# Side-chain substitutions in a minibinder against a Calditrichota phosphoesterase

The surface covered on this Calditrichota phosphoesterase combined helices and loops. The helices presented small alanine side chains, a proline and a phenylalanine alongside a glutamate, while the loops offered a tyrosine, polar and charged side chains, and exposed backbone. The binder was a 66-residue protein with three helices.

Target sequence: MKVGLISDTHGYLAPEVFSIFEGVELILHAGDIGNEQVIAELSAIAPVKAVYGNSDRFPLVSRYKRMNFFRLQKFYVCLTHIVSSPKTFAFQLFKMDKNVDVVIFGHTHRAEQARFKDILFVNPGSASQPRYGKAKSVAIMVVSNENIKVDFKYF

Starting binder sequence: SDEEYFRYMRRDNGPLLRQYLRERGEAREEFYRRFGDRYRSGRDLQEAFDRYMSRWLDRFLRRNLQ

Backbone model:
């Protein structure tokens, strides 16, 4: 299963995303969407699951949740905007009795992945406003029966 | 719905989608050229951008998806 990961669009979906996400079956937007037009444009590629971020406003904050949990094949996914650290967030998930396999997040505008206690944390970076002169980014997440693989795409 | 229009534009390897993306880019550039310095707040600029692009989209759809 091929999943597009995108975050921090801030009201503009770069045209490169339409090519990069060709063939994805689902898109996860980790917040700071900016406006409803970004979601409408992404929906032309694949179904979209999204959360709102700290800069999002009405109507996005009434349409979407702050945090979303769902299953992709065998894997339990948490979609959220802000993760201060993998360790702290993992303990929050444990207290909630959530056995999460992967956390998709944003906010920092930094493409990165890390593991903590068998939880994979993935930030696709910012598709519109990269940090420190870095390139814009999204990610492709391939979910198989046995594992999750993440490939970052810069543009 | 807007989502249905975007799915339609992507069909047939998307010459209308390519036109949309080009003209959207031009409209965005025009907005910032005309209005980019009129707002002190990034929030107010974003709201004005959203309204401008929403009106632009309505006109684009009426011209191209009759």

All structures and outcomes described here were computed, and none was checked by experiment.

At the start, binder helix 1 lay against target A40, E41 and S43. Helix 2 covered target Y12, P15 and F18 and also reached Q37 and E41, while helix 3 met target N35 and R57. Each variant was compared with the parent sequence, meaning the best design up to that point.

## 1. D2L

D2L strengthened predicted binding and was carried forward. The aspartate in helix 1 had only grazed target A40, whereas leucine packed against it, probably a better partner for a methyl group than a carboxylate was. Binder R10 also gained a hydrogen bond to the backbone of target I45.

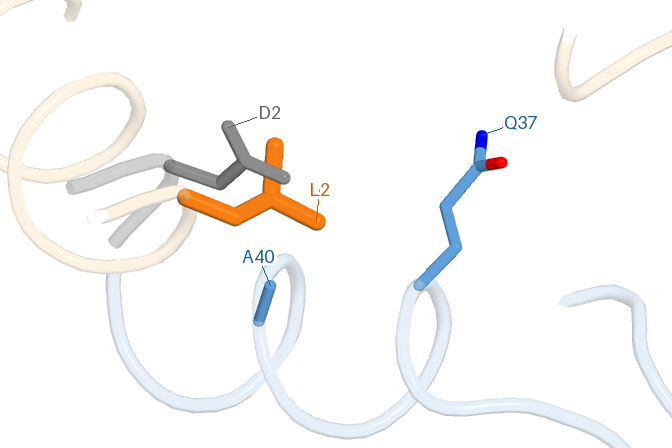
D2L beside target Q37 and A40, with the old side chain in gray, the new one in orange and target residues in blue. Throughout, dashed lines are the polar contacts of just the one model drawn; the text goes by what most predictions agree on, which may be fewer bonds.

## 2. F6L and Y20F

With F6L and Y20F, predicted binding was far weaker. In the parent sequence, F6 in helix 1 rested on target A40, E41 and A44, and Y20 in helix 2 hydrogen-bonded to target Q37 and E41. Phenylalanine lacks the hydroxyl for those bonds, a plausible cause, but the variant could not be placed reliably and neither substitution was isolated.

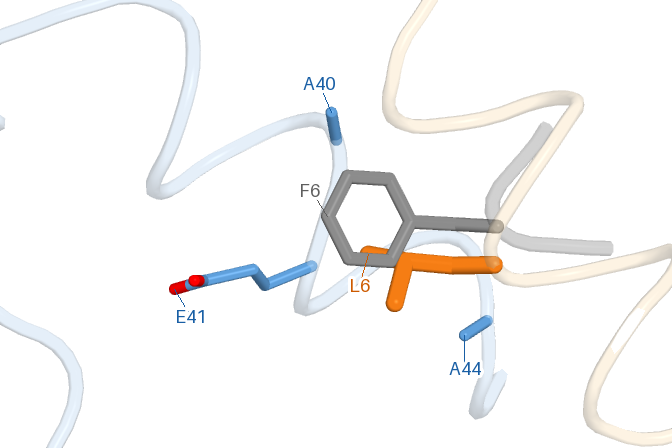
F6L near target A40, E41 and A44, with the variant laid onto the earlier design's pose.

## 3. Y20F and Q46F

Pairing Y20F with Q46F also made predicted binding much weaker. Binder Q46, in helix 3, had only brushed target H10 and G11. Again there was no trustworthy pose, but the shared substitution pointed to the missing Y20 hydroxyl, without excluding harm from Q46F.

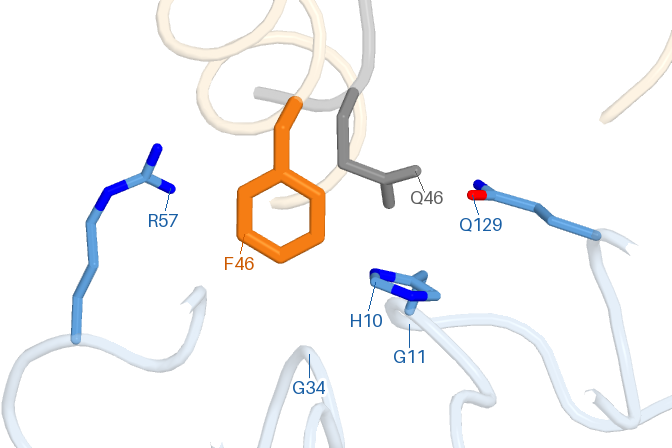
Q46F with target H10, G11, G34, R57 and Q129.

## 4. L21M and F49P

L21M with F49P left predicted binding essentially unchanged, and neither was kept. Methionine in helix 2 preserved the contact with target F18 and added P15, while proline in helix 3 gave up a glancing contact with target G11 and Y12. Proline tends to disturb helices, so a gain and a loss may have cancelled.

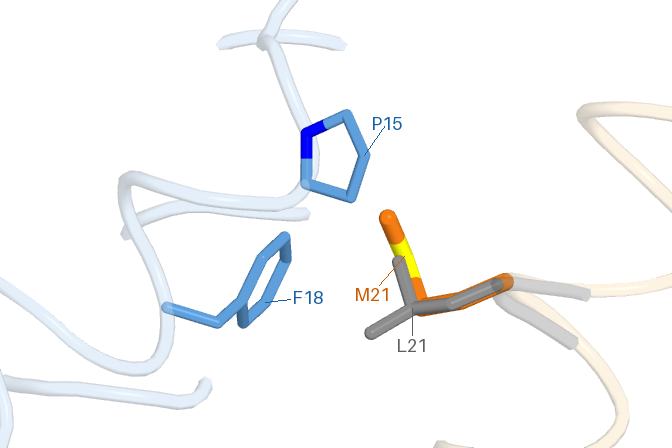
L21M beside target P15 and F18.

## 5. L2I and Y20N

Predicted binding became far weaker with L2I and Y20N. No dependable placement emerged, so the new contacts were unknown. Isoleucine conserved the hydrophobic character of the residue facing target A40, making Y20N the likelier cause: asparagine is polar, but probably too short to replace tyrosine's bonds to target Q37 and E41.

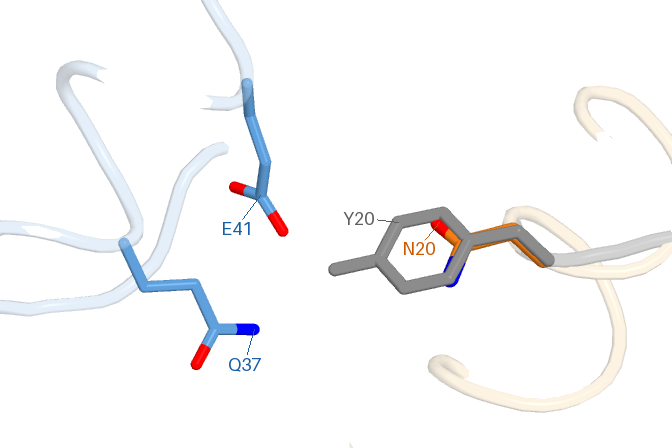
Y20N near target Q37 and E41, with the variant superimposed on the earlier design's pose.

## 6. E3V and F49Y

E3V and F49Y together gave stronger predicted binding, and both entered the parent sequence. Valine in helix 1 kept glutamate's packing against target A40 and S43 while giving up a salt bridge to target R63. Tyrosine, like phenylalanine, only skimmed target G11 and Y12. Elsewhere, binder L21 gained contact with target P15, although binder R10 and R24 lost contacts. A compact nonpolar residue may have suited position 3, but the credit could not be divided.

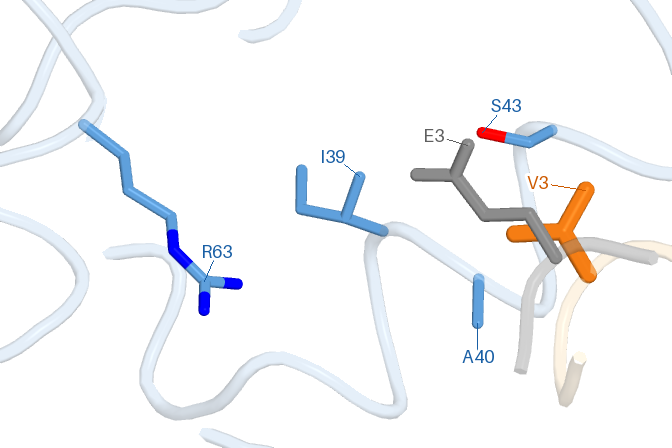
E3V with target I39, A40, S43 and R63.

## 7. F6L and Y49F

Combining F6L with the reversion Y49F made little difference to predicted binding, so the parent sequence stayed. Leucine covered target A40 and E41 as the ring had, and binder F49 settled against target Y12. This tolerance of leucine further implicated Y20F in variant 2.

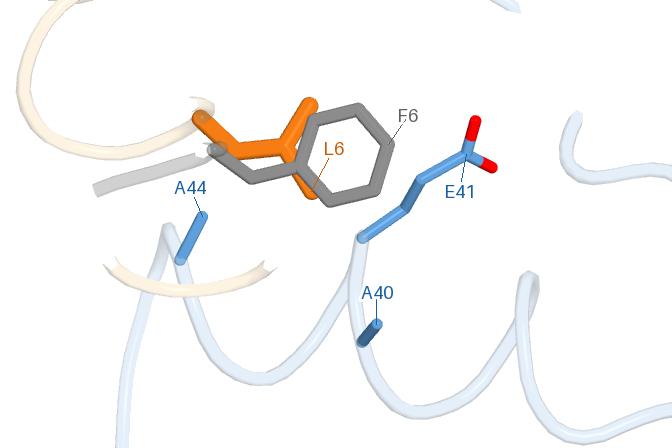
F6L beside target A40, E41 and A44.

## 8. F6E and R43E

The variant carrying F6E and R43E was predicted to bind far more weakly. Glutamate at position 6 left target A40 and E41 for A44, and position 43 in helix 3 lost its marginal contact with target R57 without forming a salt bridge. Replacing a hydrophobic group with an acid near target E41 was the likelier problem.

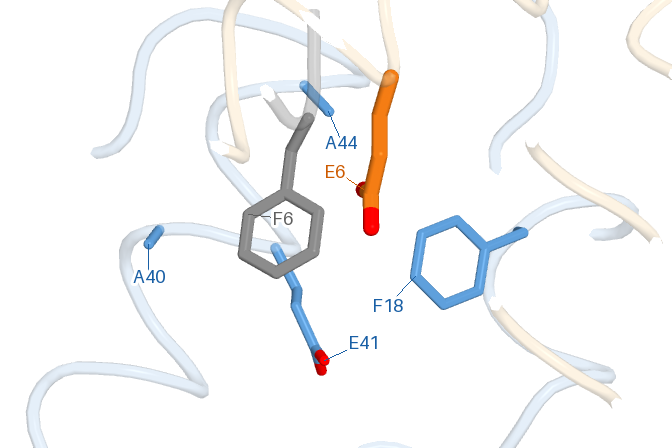
F6E with target F18, A40, E41 and A44.

## 9. G14R and D50N

Predicted binding was stronger with G14R and D50N, and both were retained. Glycine in helix 2 had made no steady contact, whereas arginine formed a salt bridge with target E22. In helix 3, asparagine kept aspartate's hydrogen bond and packing with target N35, and exchanged a salt bridge to target R57 for a bond to the backbone of target G34. Unlike a carboxylate, an amide can donate to a backbone carbonyl. Either substitution, or both, could have supplied the gain.

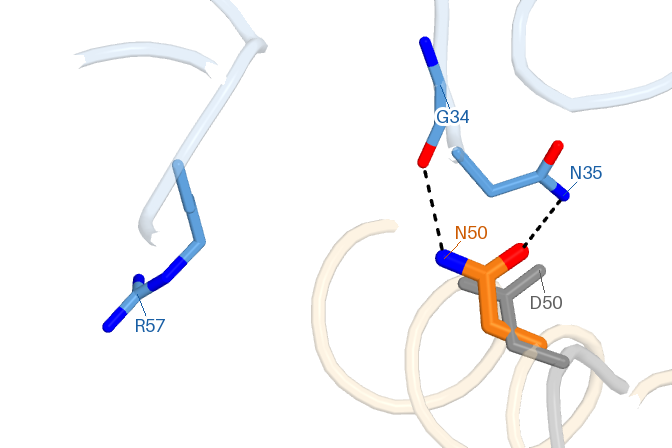
D50N beside target G34, N35 and R57.

## 10. R24Y

R24Y alone made predicted binding far weaker. From helix 2, arginine had lain against target Y12, hydrogen-bonded to the backbone of target L13 and paired with target E41. Tyrosine kept the Y12 contact and found the backbone of target G11, which apparently could not compensate for the lost salt bridge and L13 bond.

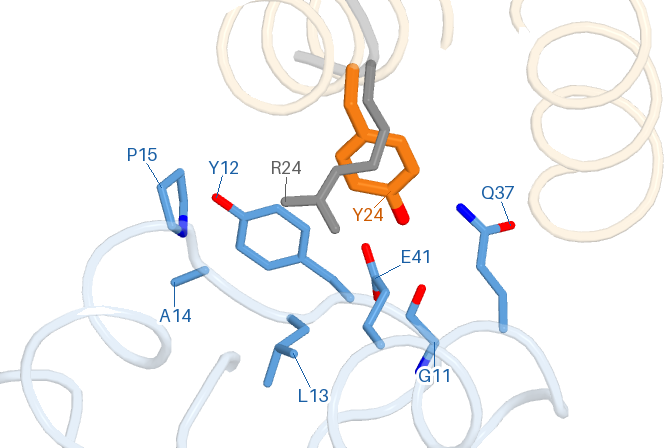
R24Y among target residues including G11, Y12, L13 and E41.

## 11. Y49H and L57N

Much weaker predicted binding followed from Y49H and L57N, both in helix 3. The local contacts did not explain it: histidine packed against target Y12, and asparagine stayed on target Q37 and added a hydrogen bond. However, binder N50 lost its bonds to target G34 and N35, and binder R10 its bond to target A44, suggesting an indirect cost.

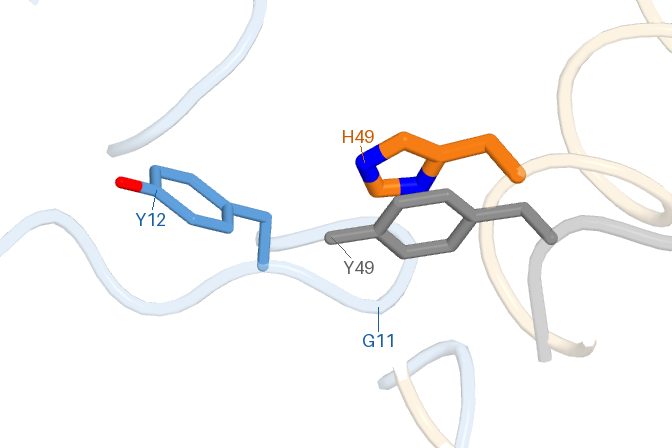
Y49H beside target G11 and Y12.

## 12. R24W and E47W

R24W with E47W weakened predicted binding sharply. Tryptophan at position 24 retained only the packing against target Y12, while the one in helix 3 lost glutamate's salt bridge to target R57 and found no stable partner. Both losses may have mattered, and the first echoed R24Y, where a ring had not replaced arginine's polar interactions.

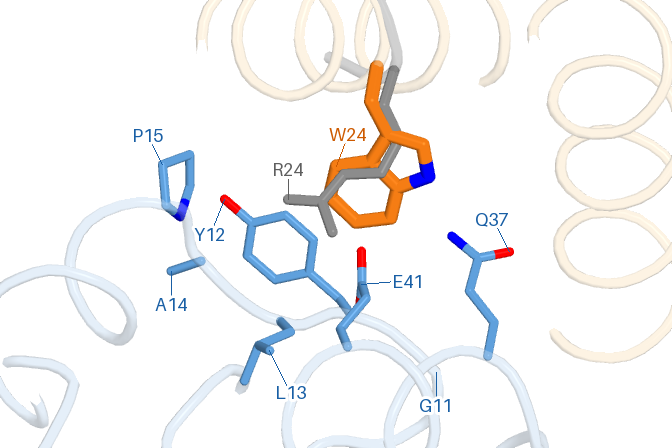
R24W among target residues including Y12, L13 and E41.

## 13. F6R

On its own, F6R gave weaker predicted binding. Arginine lay against target A40 and S43 instead of A40 and E41, and made no salt bridge with that glutamate. Helix 1 seemed to shift: binder L2 and Y5 gained contacts, but V3 lost its packing and R7 its bond to the backbone of target S43.

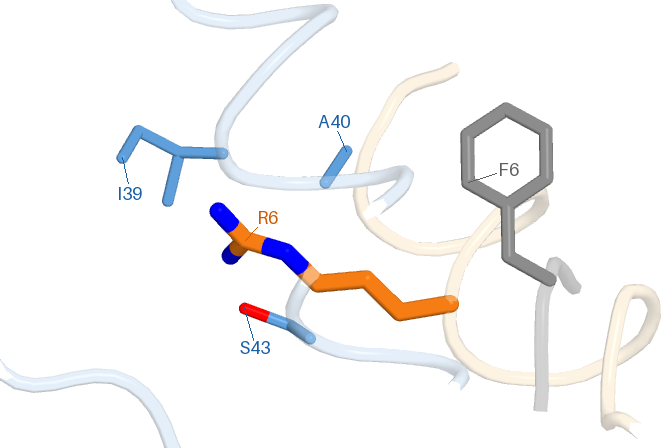
F6R near target I39, A40 and S43, with the old binder laid onto the new pose.

## 14. L2F and L17R

Predicted binding weakened when L2F was combined with L17R. Both leucines had packed against the target, L2 on A40 and L17, in helix 2, on F18, and both replacements made only slight contact. The salt bridge from binder R14 to target E22 also disappeared. Leucine probably fitted these nonpolar spots better, although the two effects were not separated.

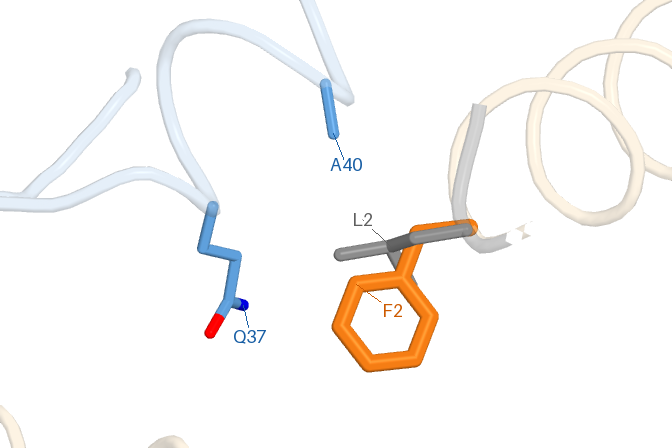
L2F beside target Q37 and A40.

## 15. R14N and L21F

R14N and L21F likewise produced weaker predicted binding. The short, neutral asparagine lost the salt bridge to target E22. Phenylalanine still covered target P15 and F18, but binder L17 came away from F18, perhaps crowded by the ring. Either change could have been responsible.

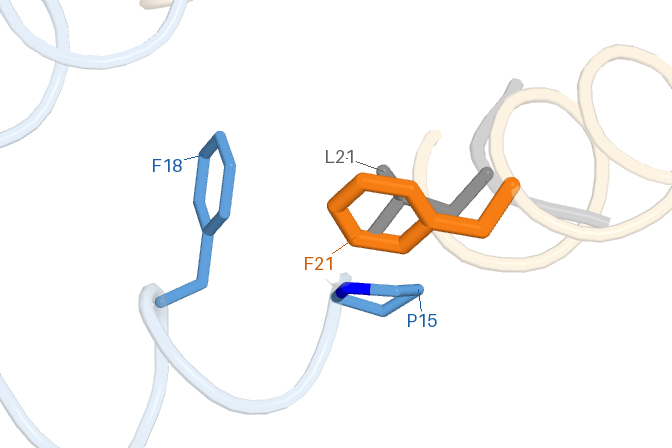
L21F beside target P15 and F18.

## 16. V3A and L57G

With V3A and L57G, modelled binding was far weaker. Alanine scarcely reached target A40 and S43, glycine lost leucine's contact with target Q37, and binder R7 no longer bonded to target S43. Lost packing was a likely cause, possibly compounded by glycine loosening helix 3.

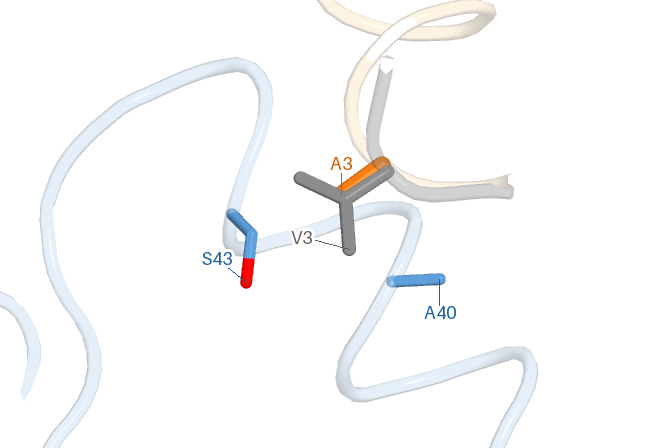
V3A beside target A40 and S43.

## 17. N50L and L57Y

N50L with L57Y greatly weakened predicted binding. Leucine still touched target N35, but its side chain could not hydrogen-bond to that residue or to target G34. Tyrosine maintained contact with target Q37. Binder R10 and R14 also lost their salt bridges to target E22, so the cost may have extended beyond helix 3.

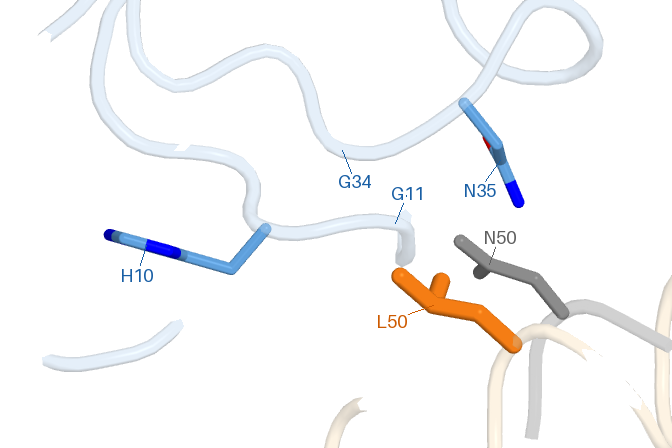
N50L with target H10, G11, G34 and N35.

## 18. F6L

F6L by itself left predicted binding about the same and was not adopted. Leucine again preserved the packing against target A40 and E41, although binder R10 lost its packing against target A44. Set beside the charged replacements, this suggested that position 6 needed hydrophobic bulk but not necessarily a ring.

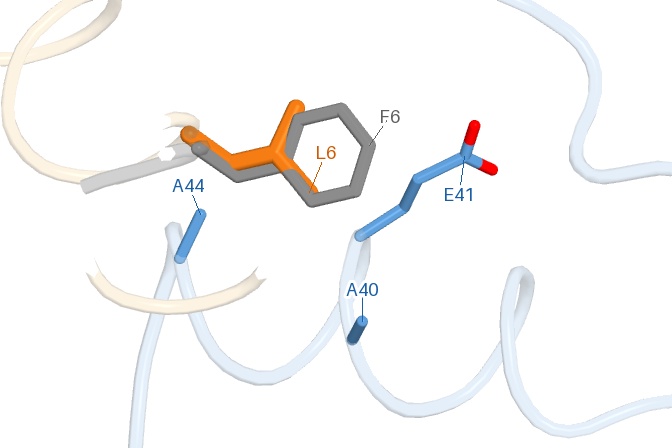
F6L with target A40, E41 and A44.

## The final design

The best design was variant 9, which carried D2L, E3V, G14R, F49Y and D50N. Its predicted binding was far stronger than that of the start, and its interface was modelled with confidence.

Final binder sequence: SLVEYFRYMRRDNRPLLRQYLRERGEAREEFYRRFGDRYRSGRDLQEAYNRYMSRWLDRFLRRNLQ

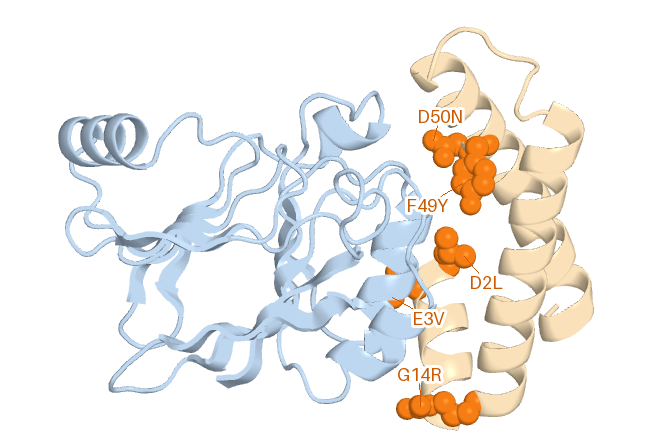
The final complex, with the target in pale blue, the binder in pale orange and side chains that differ from the start as orange spheres.

## What the predictions favored

On binder helix 1, the predictions favored hydrophobic side chains around target A40: leucine at position 2, valine at 3, and phenylalanine or leucine at 6. Binder R7 and R10 added hydrogen bonds to the neighboring target backbone.

On helix 2, they favored Y20 and R24 as polar partners for target E41, leucines at 17 and 21 over the patch formed by target P15 and F18, and R14 opposite target E22. On helix 3, the preferred design placed N50 against target G34 and N35, E47 against target R57 and L57 against target Q37, while position 49 appeared more permissive.

The clearest things to avoid were an aromatic residue at binder position 24 and a charge at 6. Paired substitutions also argued against removing the Y20 hydroxyl, shrinking positions 3 and 57, or making position 50 nonpolar.